# Side-chain substitutions in a nanobody against an archaeal DUF433 protein

Target, a DUF433 domain-containing protein from Archaea: MSQVTRRIVRELHDEPHLEGRRITVQFIKEQVEERGLDPRTVADRHDLDVADVYRALTYYHDHPEEMRTIERQQQSAIEKHDHLTTDPDDVRD

Starting nanobody: EVQLVESGGGVVQPGGSLRLSCVASRITSSSKHRAWYRQTPGNQRDWLATIYSGGNTIYADSVKGRFTVSRDNAKNTVYLQMNSLRPEDTALYYCRDLRTNYWGQGTLVTVSS

Computed backbone of the complex, before any changes:
């Protein structure tokens, strides 16, 4: 029967995500719009209703300032992590 | 690279309708997801609607119920049907390919009494 409608929430962290799931708005946008996957394929692979995928995509595009701020925060966190985990011998043989 | 050409803009009175077209050529991307945006002078481009390769659509709240996106894949064309136009809909309207950062040149819509 009809699945419970999932909202976009910020319950687990600052990043918007599907209610009850750890799947973020940005992840869904990347799968569909950067990788070119069909929204139905993304829904199937992650056990989501396709309506949830469309809701995330709508949220992304309707909140450009919020999403840009999140992308900057993610980039800052990645740079700190990379700084702390450098291994100069990774690719030697 | 993608070439996108918008057309169908013009001058219309409030309450009127226009249908914009976006023809795509030289497609080098596998994605057929398209979006419509608009821009007024001095402002950022605002997202209006997206149509995905399977034909499903999403809309910004500001245009839901008034604008409709459709596609004709045989012609590589996406349409924006704009109804119940208002003076605040006056803008340069752009079509975007979602896999690339390419935008068309835009088509001007003027809603004026």
């Amino acid at each position: 029967m009809s699945q419970v409608t999932r909202r976009i929430v910020r319950e687990l962290h600052d990043e918007p995500h599907l209610e009850g799931r750890r799947i973020t708005v940005q992840f869904i946008k990347e799968q569909v719009e950067e990788r070119g996957l069909d929204p139905r394929t993304v829904a199937d692979r992650h056990d989501l209703d396709v309506a949830d995928v469309y809701r995330a995509l709508t949220y992304y595009h309707d909140h450009p300032e919020e999403m840009r701020t999140i992308e900057r925060q993610q980039q800052s966190a990645i740079e700190k992590h990379d700084h702390l985990t450098t291994d100069p011998d990774d690719v030697r043989d | 690279e993608v070439q996108l050409v918008e057309s169908g803009g013009g001058v219309v009175q409030p309450g009127g309708s226009l249908r914009l077209s976006c023809v795509a050529s030289r497609i080098t991307s596998s994605s057929k997801h398209r979006a419509w945006y608009r821009q007024t002078p001095g402002n950022q481009r605002d997202w209006l609607a997206t149509i995905y390769s399977g034909g499903n659509t999403i809309y910004a709240d500001s245009v839901k119920g008034r604008f409709t996106v459709s596609r004709d894949n045989a012609k590589n064309t996406v349409y924006l049907q704009m109804n119940s136009l208002r003076p605040e809909d006056t803008a340069l309207y752009y079509c975007r390919d979602l896999r690339t950062n390419y935008w068309g040149q835009g088509t001007l819509v003027t809603v004026s009494s």

The site comprises target residues V32, E33, Y54, L57, T58, H61, D62 and R68 in helices, and G36 and D38 in loops. Each chain is numbered sequentially, without an antibody numbering scheme. All structures here are predicted, and every verdict on binding is computed from their interfaces rather than measured.

At the start, binder Y52 in CDR2 lies against target V32, E33, P39, Y54 and L57 and hydrogen-bonds to E33. Binder N56 and I58 also meet target Y54, while H33 in CDR1 rests on target V32 and L98 in CDR3 on target E33. Framework W47 covers target T58 and H61.

Each candidate is built from the working design, the best so far, and compared with it. Substitutions always refer to the binder.

## I58M, Y59R and R99T

These substitutions are expected to weaken the complex greatly. Binder I58 had packed against target Y54 and L57, while Y59 and R99 only grazed the target. The candidate has no reliable pose, so the damage cannot be traced to one change, and the starting design stays.

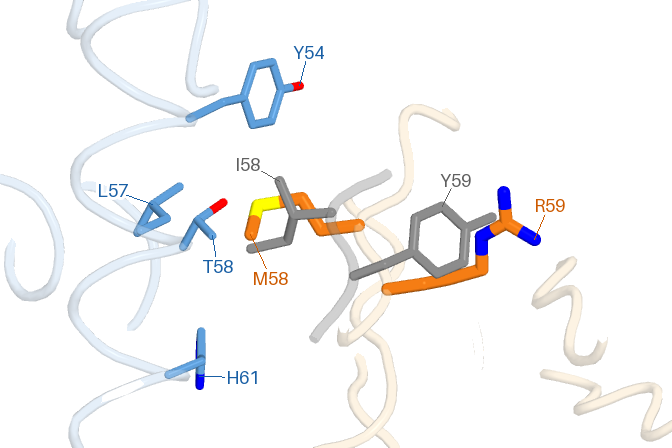
I58M and Y59R near target Y54, L57, T58 and H61, with old side chains gray, new ones orange and target residues blue. Only one of the repeated predictions is pictured each time, with dashes for its possible hydrogen bonds; the text counts only contacts that most of the models share.

## Y52N, I58N and L98M

Set against the working design, this candidate is predicted to be roughly equivalent. It docks differently, however: binder N52 brushes target T86 and D87, N58 brushes L84, and M98 brushes D82 and T85. The tie therefore says little about asparagine at the original site, and the changes are not kept.

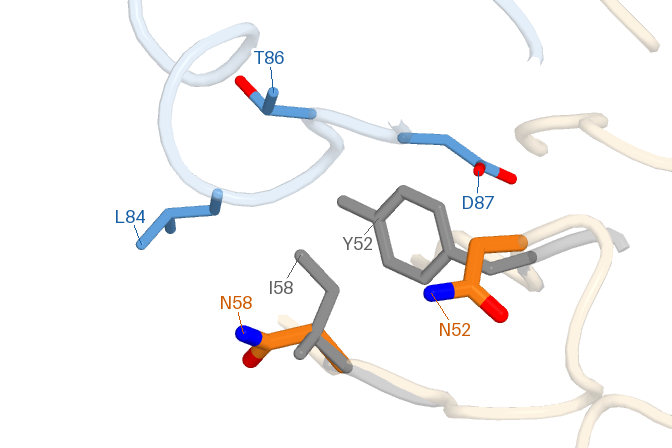
Y52N and I58N near target L84, T86 and D87, with the old binder laid onto the new pose.

## Y52L

After Y52L, the nanobody is predicted to bind far more loosely, and no dependable pose emerges. Leucine is hydrophobic but lacks both the broad ring that spanned target V32, P39, Y54 and L57 and a hydroxyl to offer E33. This lone change suggests that hydrophobicity is not enough here, and tyrosine stays.

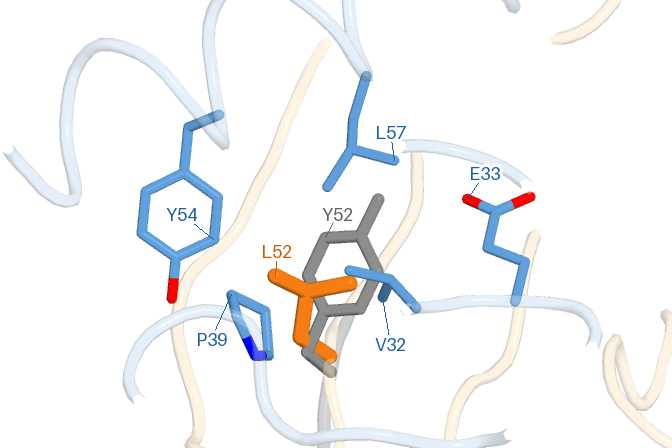
Y52L laid onto the earlier pose, with target V32, E33, P39, Y54 and L57.

## S31T, N56V and T57A

These substitutions yield a binder predicted to grip the target more firmly. Binder V56 gives up asparagine's hydrogen bond to target Y54 but still packs against it, a reasonable match of a nonpolar group to an aromatic ring. Binder T31 now lightly touches target G36, and position 57 makes no lasting contact before or after. None can be credited alone, and all three enter the working design.

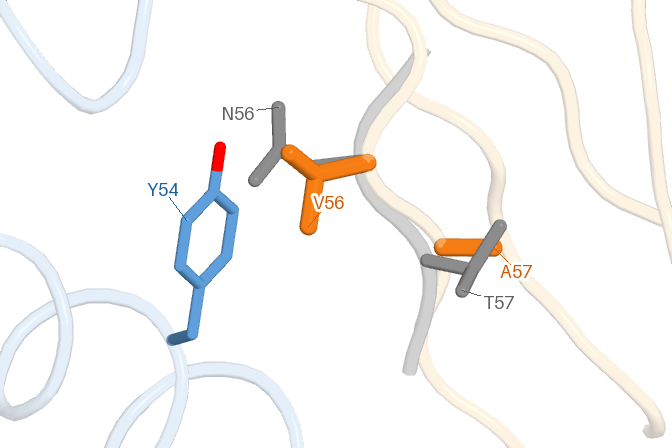
N56V and T57A beside target Y54.

## H33F and V56I

Compared with the working design, H33F with V56I is predicted to reduce affinity sharply. Binder H33 had rested on target V32 and G36 and hydrogen-bonded to the L37 backbone, a bond phenylalanine cannot make. Isoleucine adds bulk beside target Y54. With no trustworthy pose to separate these effects, both are dropped.

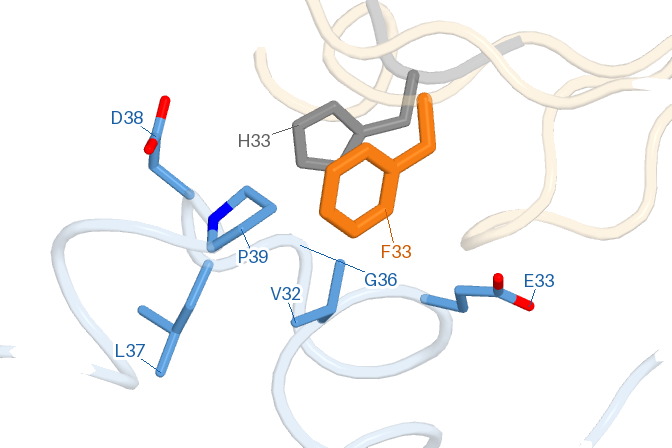
H33F laid onto the earlier pose, with target V32, E33, G36, L37, D38 and P39.

## V56L, Y59H and R99S

This trio is expected to weaken the complex. Binder L56 still packs on target Y54, but H59 loses a faint contact with target T58, and S99 grazes only E33 where arginine skimmed E33 through G36. Removing a positive charge near target E33 and E34 may contribute, but is not tested alone. The candidate is set aside.

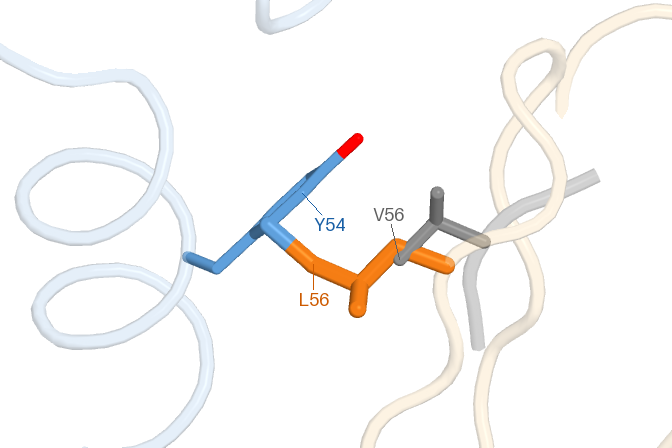
V56L beside target Y54.

## H33D

Against the working design, H33D comes out better in prediction. Aspartate only just reaches target V32, giving up histidine's packing and its bond to the L37 backbone. Binder Y52 also leaves target P39, and binder S53 loses a hydrogen bond to target D38, while W47 gains packing on target D62.

The contacts do not readily explain the gain, though they suggest that a close hold on this target loop is dispensable. D33 joins the working design.

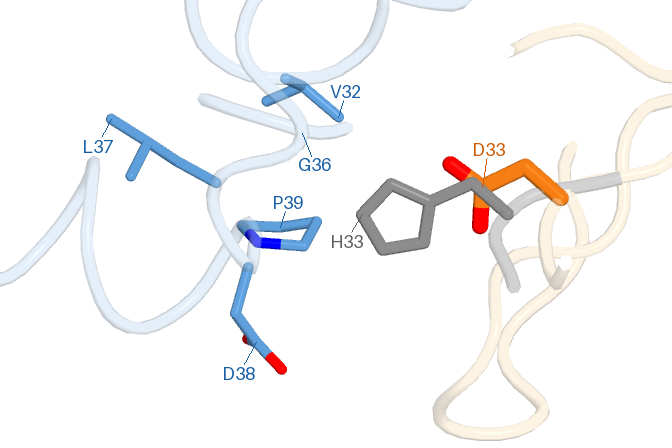
H33D with target V32, G36, L37, D38 and P39.

## V56I and Y59N

After these substitutions, the nanobody is expected to bind more loosely. Binder I56 packs on target Y54 as valine did, and N59 skims target T58 as tyrosine did. The contacts offer no explanation, and neither change is kept.

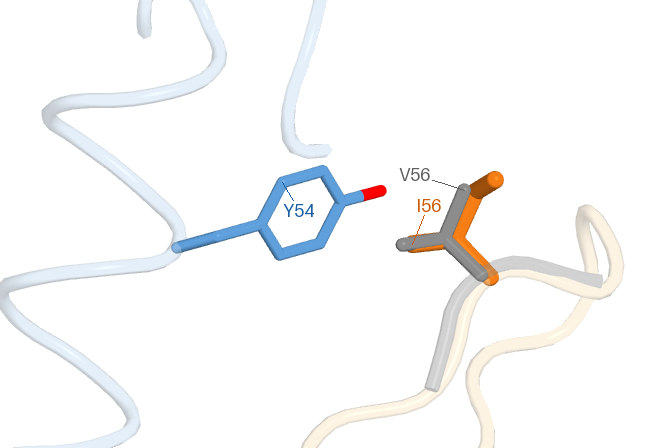
V56I beside target Y54.

## Y52Q, V56L and L98G

This combination yields a binder predicted to grip far less firmly, with no convincing pose. Glutamine can hydrogen-bond but cannot reproduce tyrosine's flat surface against target V32, Y54 and L57. Glycine also removes the side chain that lay on target E33, and leucine alters the shape facing Y54. The causes are entangled, and all three are discarded.

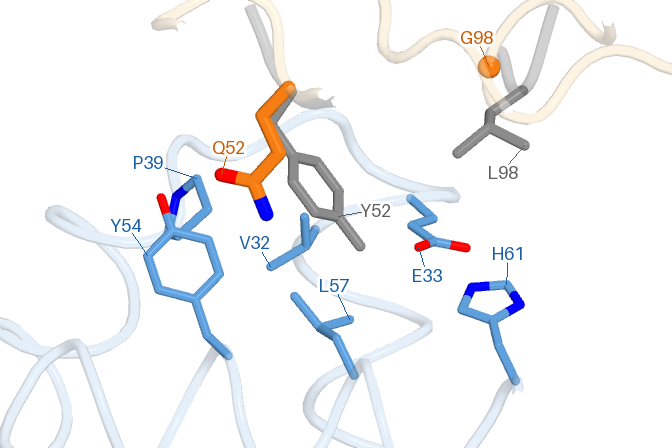
Y52Q and L98G laid onto the earlier pose, with target V32, E33, P39, Y54, L57 and H61.

## Y52V and R99K

Compared with the working design, this pair is predicted to lower affinity greatly, and its docking is uncertain. Lysine preserves the charge of a residue that only skimmed target E33 through G36. Valine removes both the ring and the hydrogen bond to target E33, making it the likelier cause. Neither is retained.

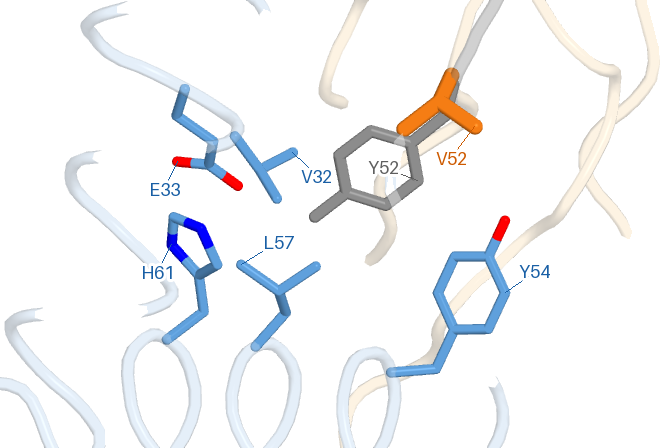
Y52V laid onto the earlier pose, with target V32, E33, Y54, L57 and H61.

## D33H and I58V

These substitutions are expected to weaken the complex. Binder H33 recovers target V32 and the bond to the L37 backbone, and Y52 regains target P39. Meanwhile V58, a carbon shorter than isoleucine, keeps target Y54 but loses L57 and T58. Histidine has already fared worse than aspartate, so the shorter side chain need not be responsible. The working design stands.

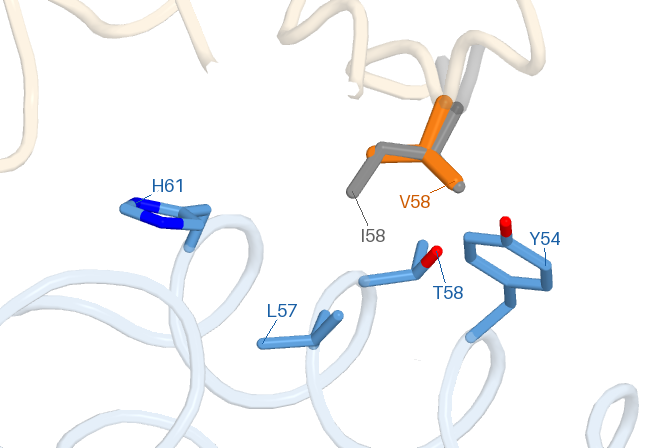
I58V with target Y54, L57, T58 and H61.

## I58L and Y59H

Relative to the working design, this candidate is predicted to be far worse. Binder L58 keeps target Y54 and L57, but neither it nor H59 holds on to target T58. Binder Y52 regains target P39. Isoleucine's branching may suit this helix better, although such modest contact changes hardly account for so large a drop. Both are left behind.

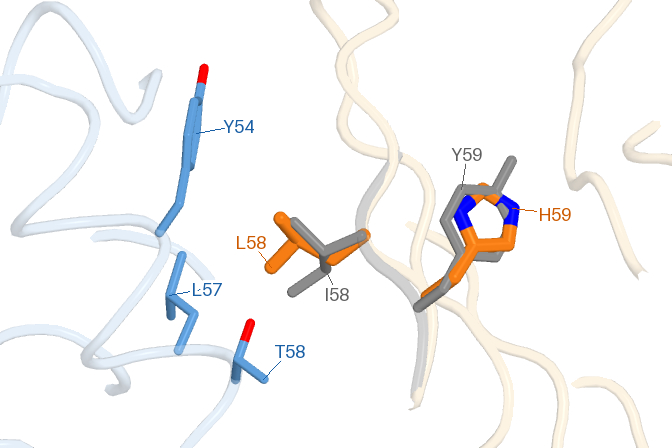
I58L and Y59H with target Y54, L57 and T58, the old binder laid onto the new pose.

## D33Y and L98S

After D33Y and L98S, the nanobody is predicted to bind more tightly. Binder Y33 packs on target E33, while S98 gives up leucine's contact with that residue. Binder Y52 stops packing on E33 but keeps its hydrogen bond to it.

In effect, CDR1 takes over this contact from CDR3. A neutral ring may suit the glutamate better than a nearby aspartate does, but the two substitutions are not separated. Both enter the working design.

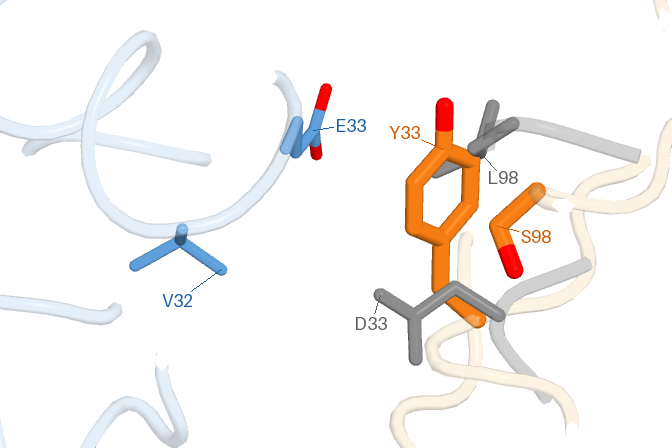
D33Y and L98S with target V32 and E33.

## V56A

V56A yields a binder predicted to grip much less firmly. Alanine still meets target Y54, but the pose shifts. Since nothing else changes, valine's branches probably help seat CDR2 against that ring, and valine stays.

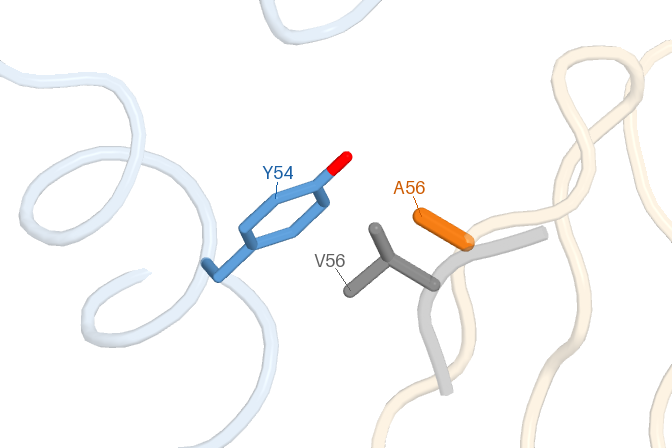
V56A beside target Y54.

## K32Y and Y33H

Compared with the working design, this pair is predicted to reduce affinity. Binder Y32 still lies on target G36, and H33 on target E33. The losses appear in the framework: binder W47 leaves target T58, and binder D61 loses its backbone hydrogen bond to target D62. The CDR1 changes may tilt the nanobody, and neither is adopted.

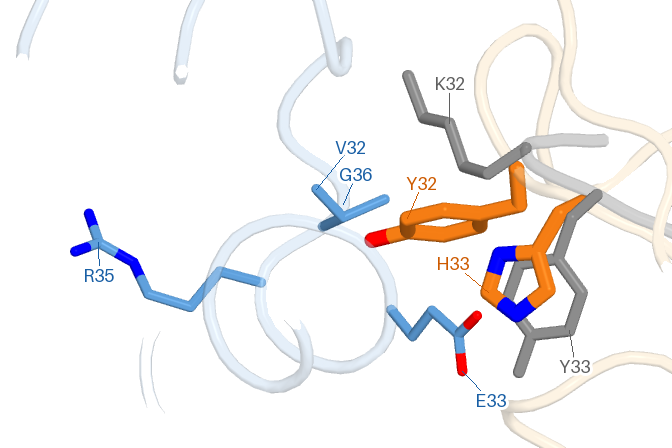
Y33H and K32Y with target V32, E33, R35 and G36.

## K32R and Y52W

These substitutions are expected to weaken the complex severely, and the candidate has no reliable pose. Arginine keeps the charge of the lysine beside target G36. Tryptophan remains aromatic but is larger than tyrosine and places its hydrogen-bond donor differently, so it may fit poorly among target V32, E33, Y54 and L57. The pair is dropped.

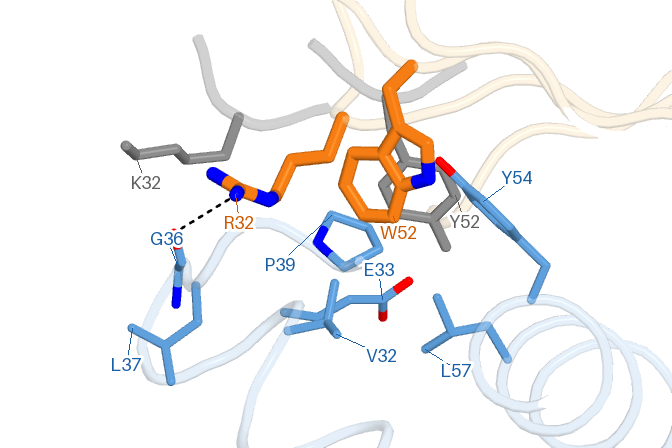
Y52W and K32R with target V32, E33, G36, L37, P39, Y54 and L57.

## Y52F and I58T

Set beside the working design, this candidate is predicted to be far worse, with no dependable docking. Phenylalanine keeps the ring but has no hydroxyl for target E33. Threonine puts a smaller, polar group where isoleucine covered target Y54, L57 and T58. Either could be costly, so the hydroxyl's own value remains unresolved, and neither is kept.

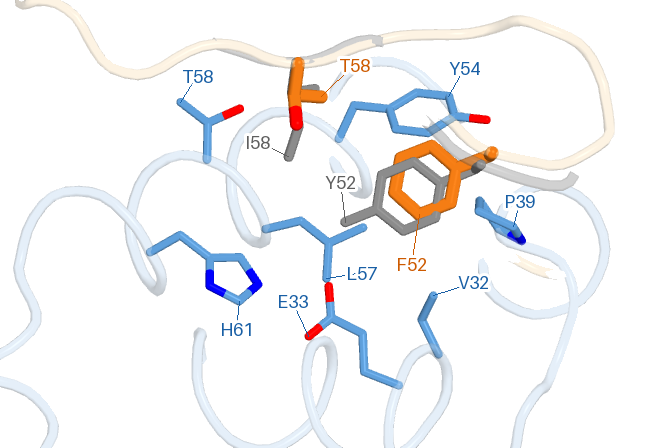
Y52F and I58T laid onto the earlier pose, with target V32, E33, P39, Y54, L57, T58 and H61.

## S53E and I58A

After these substitutions, the nanobody is expected to bind far more loosely, and no convincing pose is found. Glutamate brings a negative charge to where serine grazed target D38, inviting repulsion. Alanine removes most of the side chain lying on target Y54, L57 and T58. Both are plausible causes, and the working design is unchanged.

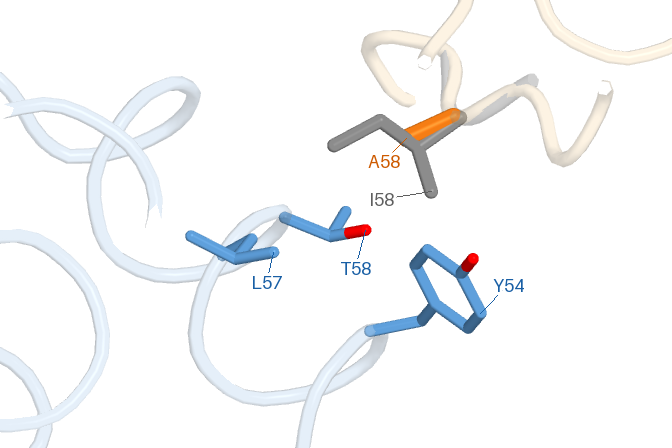
I58A laid onto the earlier pose, with target Y54, L57 and T58.

## The resulting design

The best design carries S31T, H33Y, N56V, T57A and L98S. It is predicted to bind far better than the starting nanobody, and its interface is modelled with confidence.

Final sequence: EVQLVESGGGVVQPGGSLRLSCVASRITSSTKYRAWYRQTPGNQRDWLATIYSGGVAIYADSVKGRFTVSRDNAKNTVYLQMNSLRPEDTALYYCRDSRTNYWGQGTLVTVSS

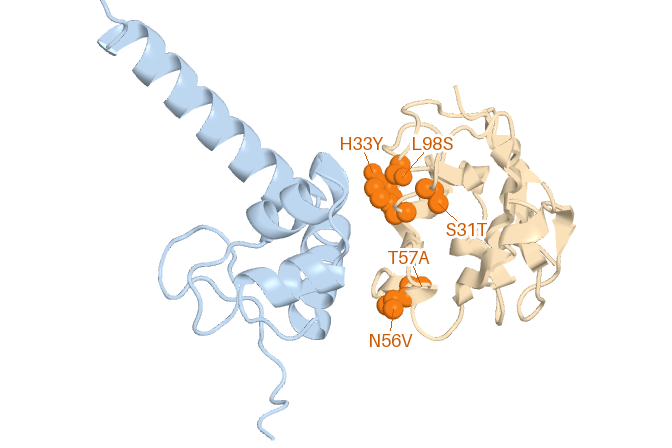
The final complex, with the target pale blue, the binder pale orange and side chains that differ from the start as orange spheres.

## What this target wants from a binder

The predictions favor a closely fitted CDR2. Tyrosine at binder position 52 covers target V32, Y54 and L57 while hydrogen-bonding to E33, and no candidate replacing it holds this pose with confidence. Valine at 56 suits target Y54: alanine appears too small, and candidates with leucine or isoleucine fare worse, though always alongside other changes. Isoleucine is favored at 58, spanning target Y54, L57 and T58, but its replacements are likewise never tested alone.

In CDR1, the predictions favor tyrosine at 33 against target E33, together with serine at 98 in CDR3, and retain K32 against target G36. The framework completes the interface. Binder W47 covers target T58, H61 and D62, Q44 hydrogen-bonds to target R68, and D61 bonds through its backbone to target D62 despite their like charges.

The predictions argue against replacing binder Y52, shrinking V56 or I58 and, more tentatively, placing an acid near target D38. They also discourage chasing hydrogen bonds for their own sake, since improved candidates give up bonds to target Y54, L37 and D38.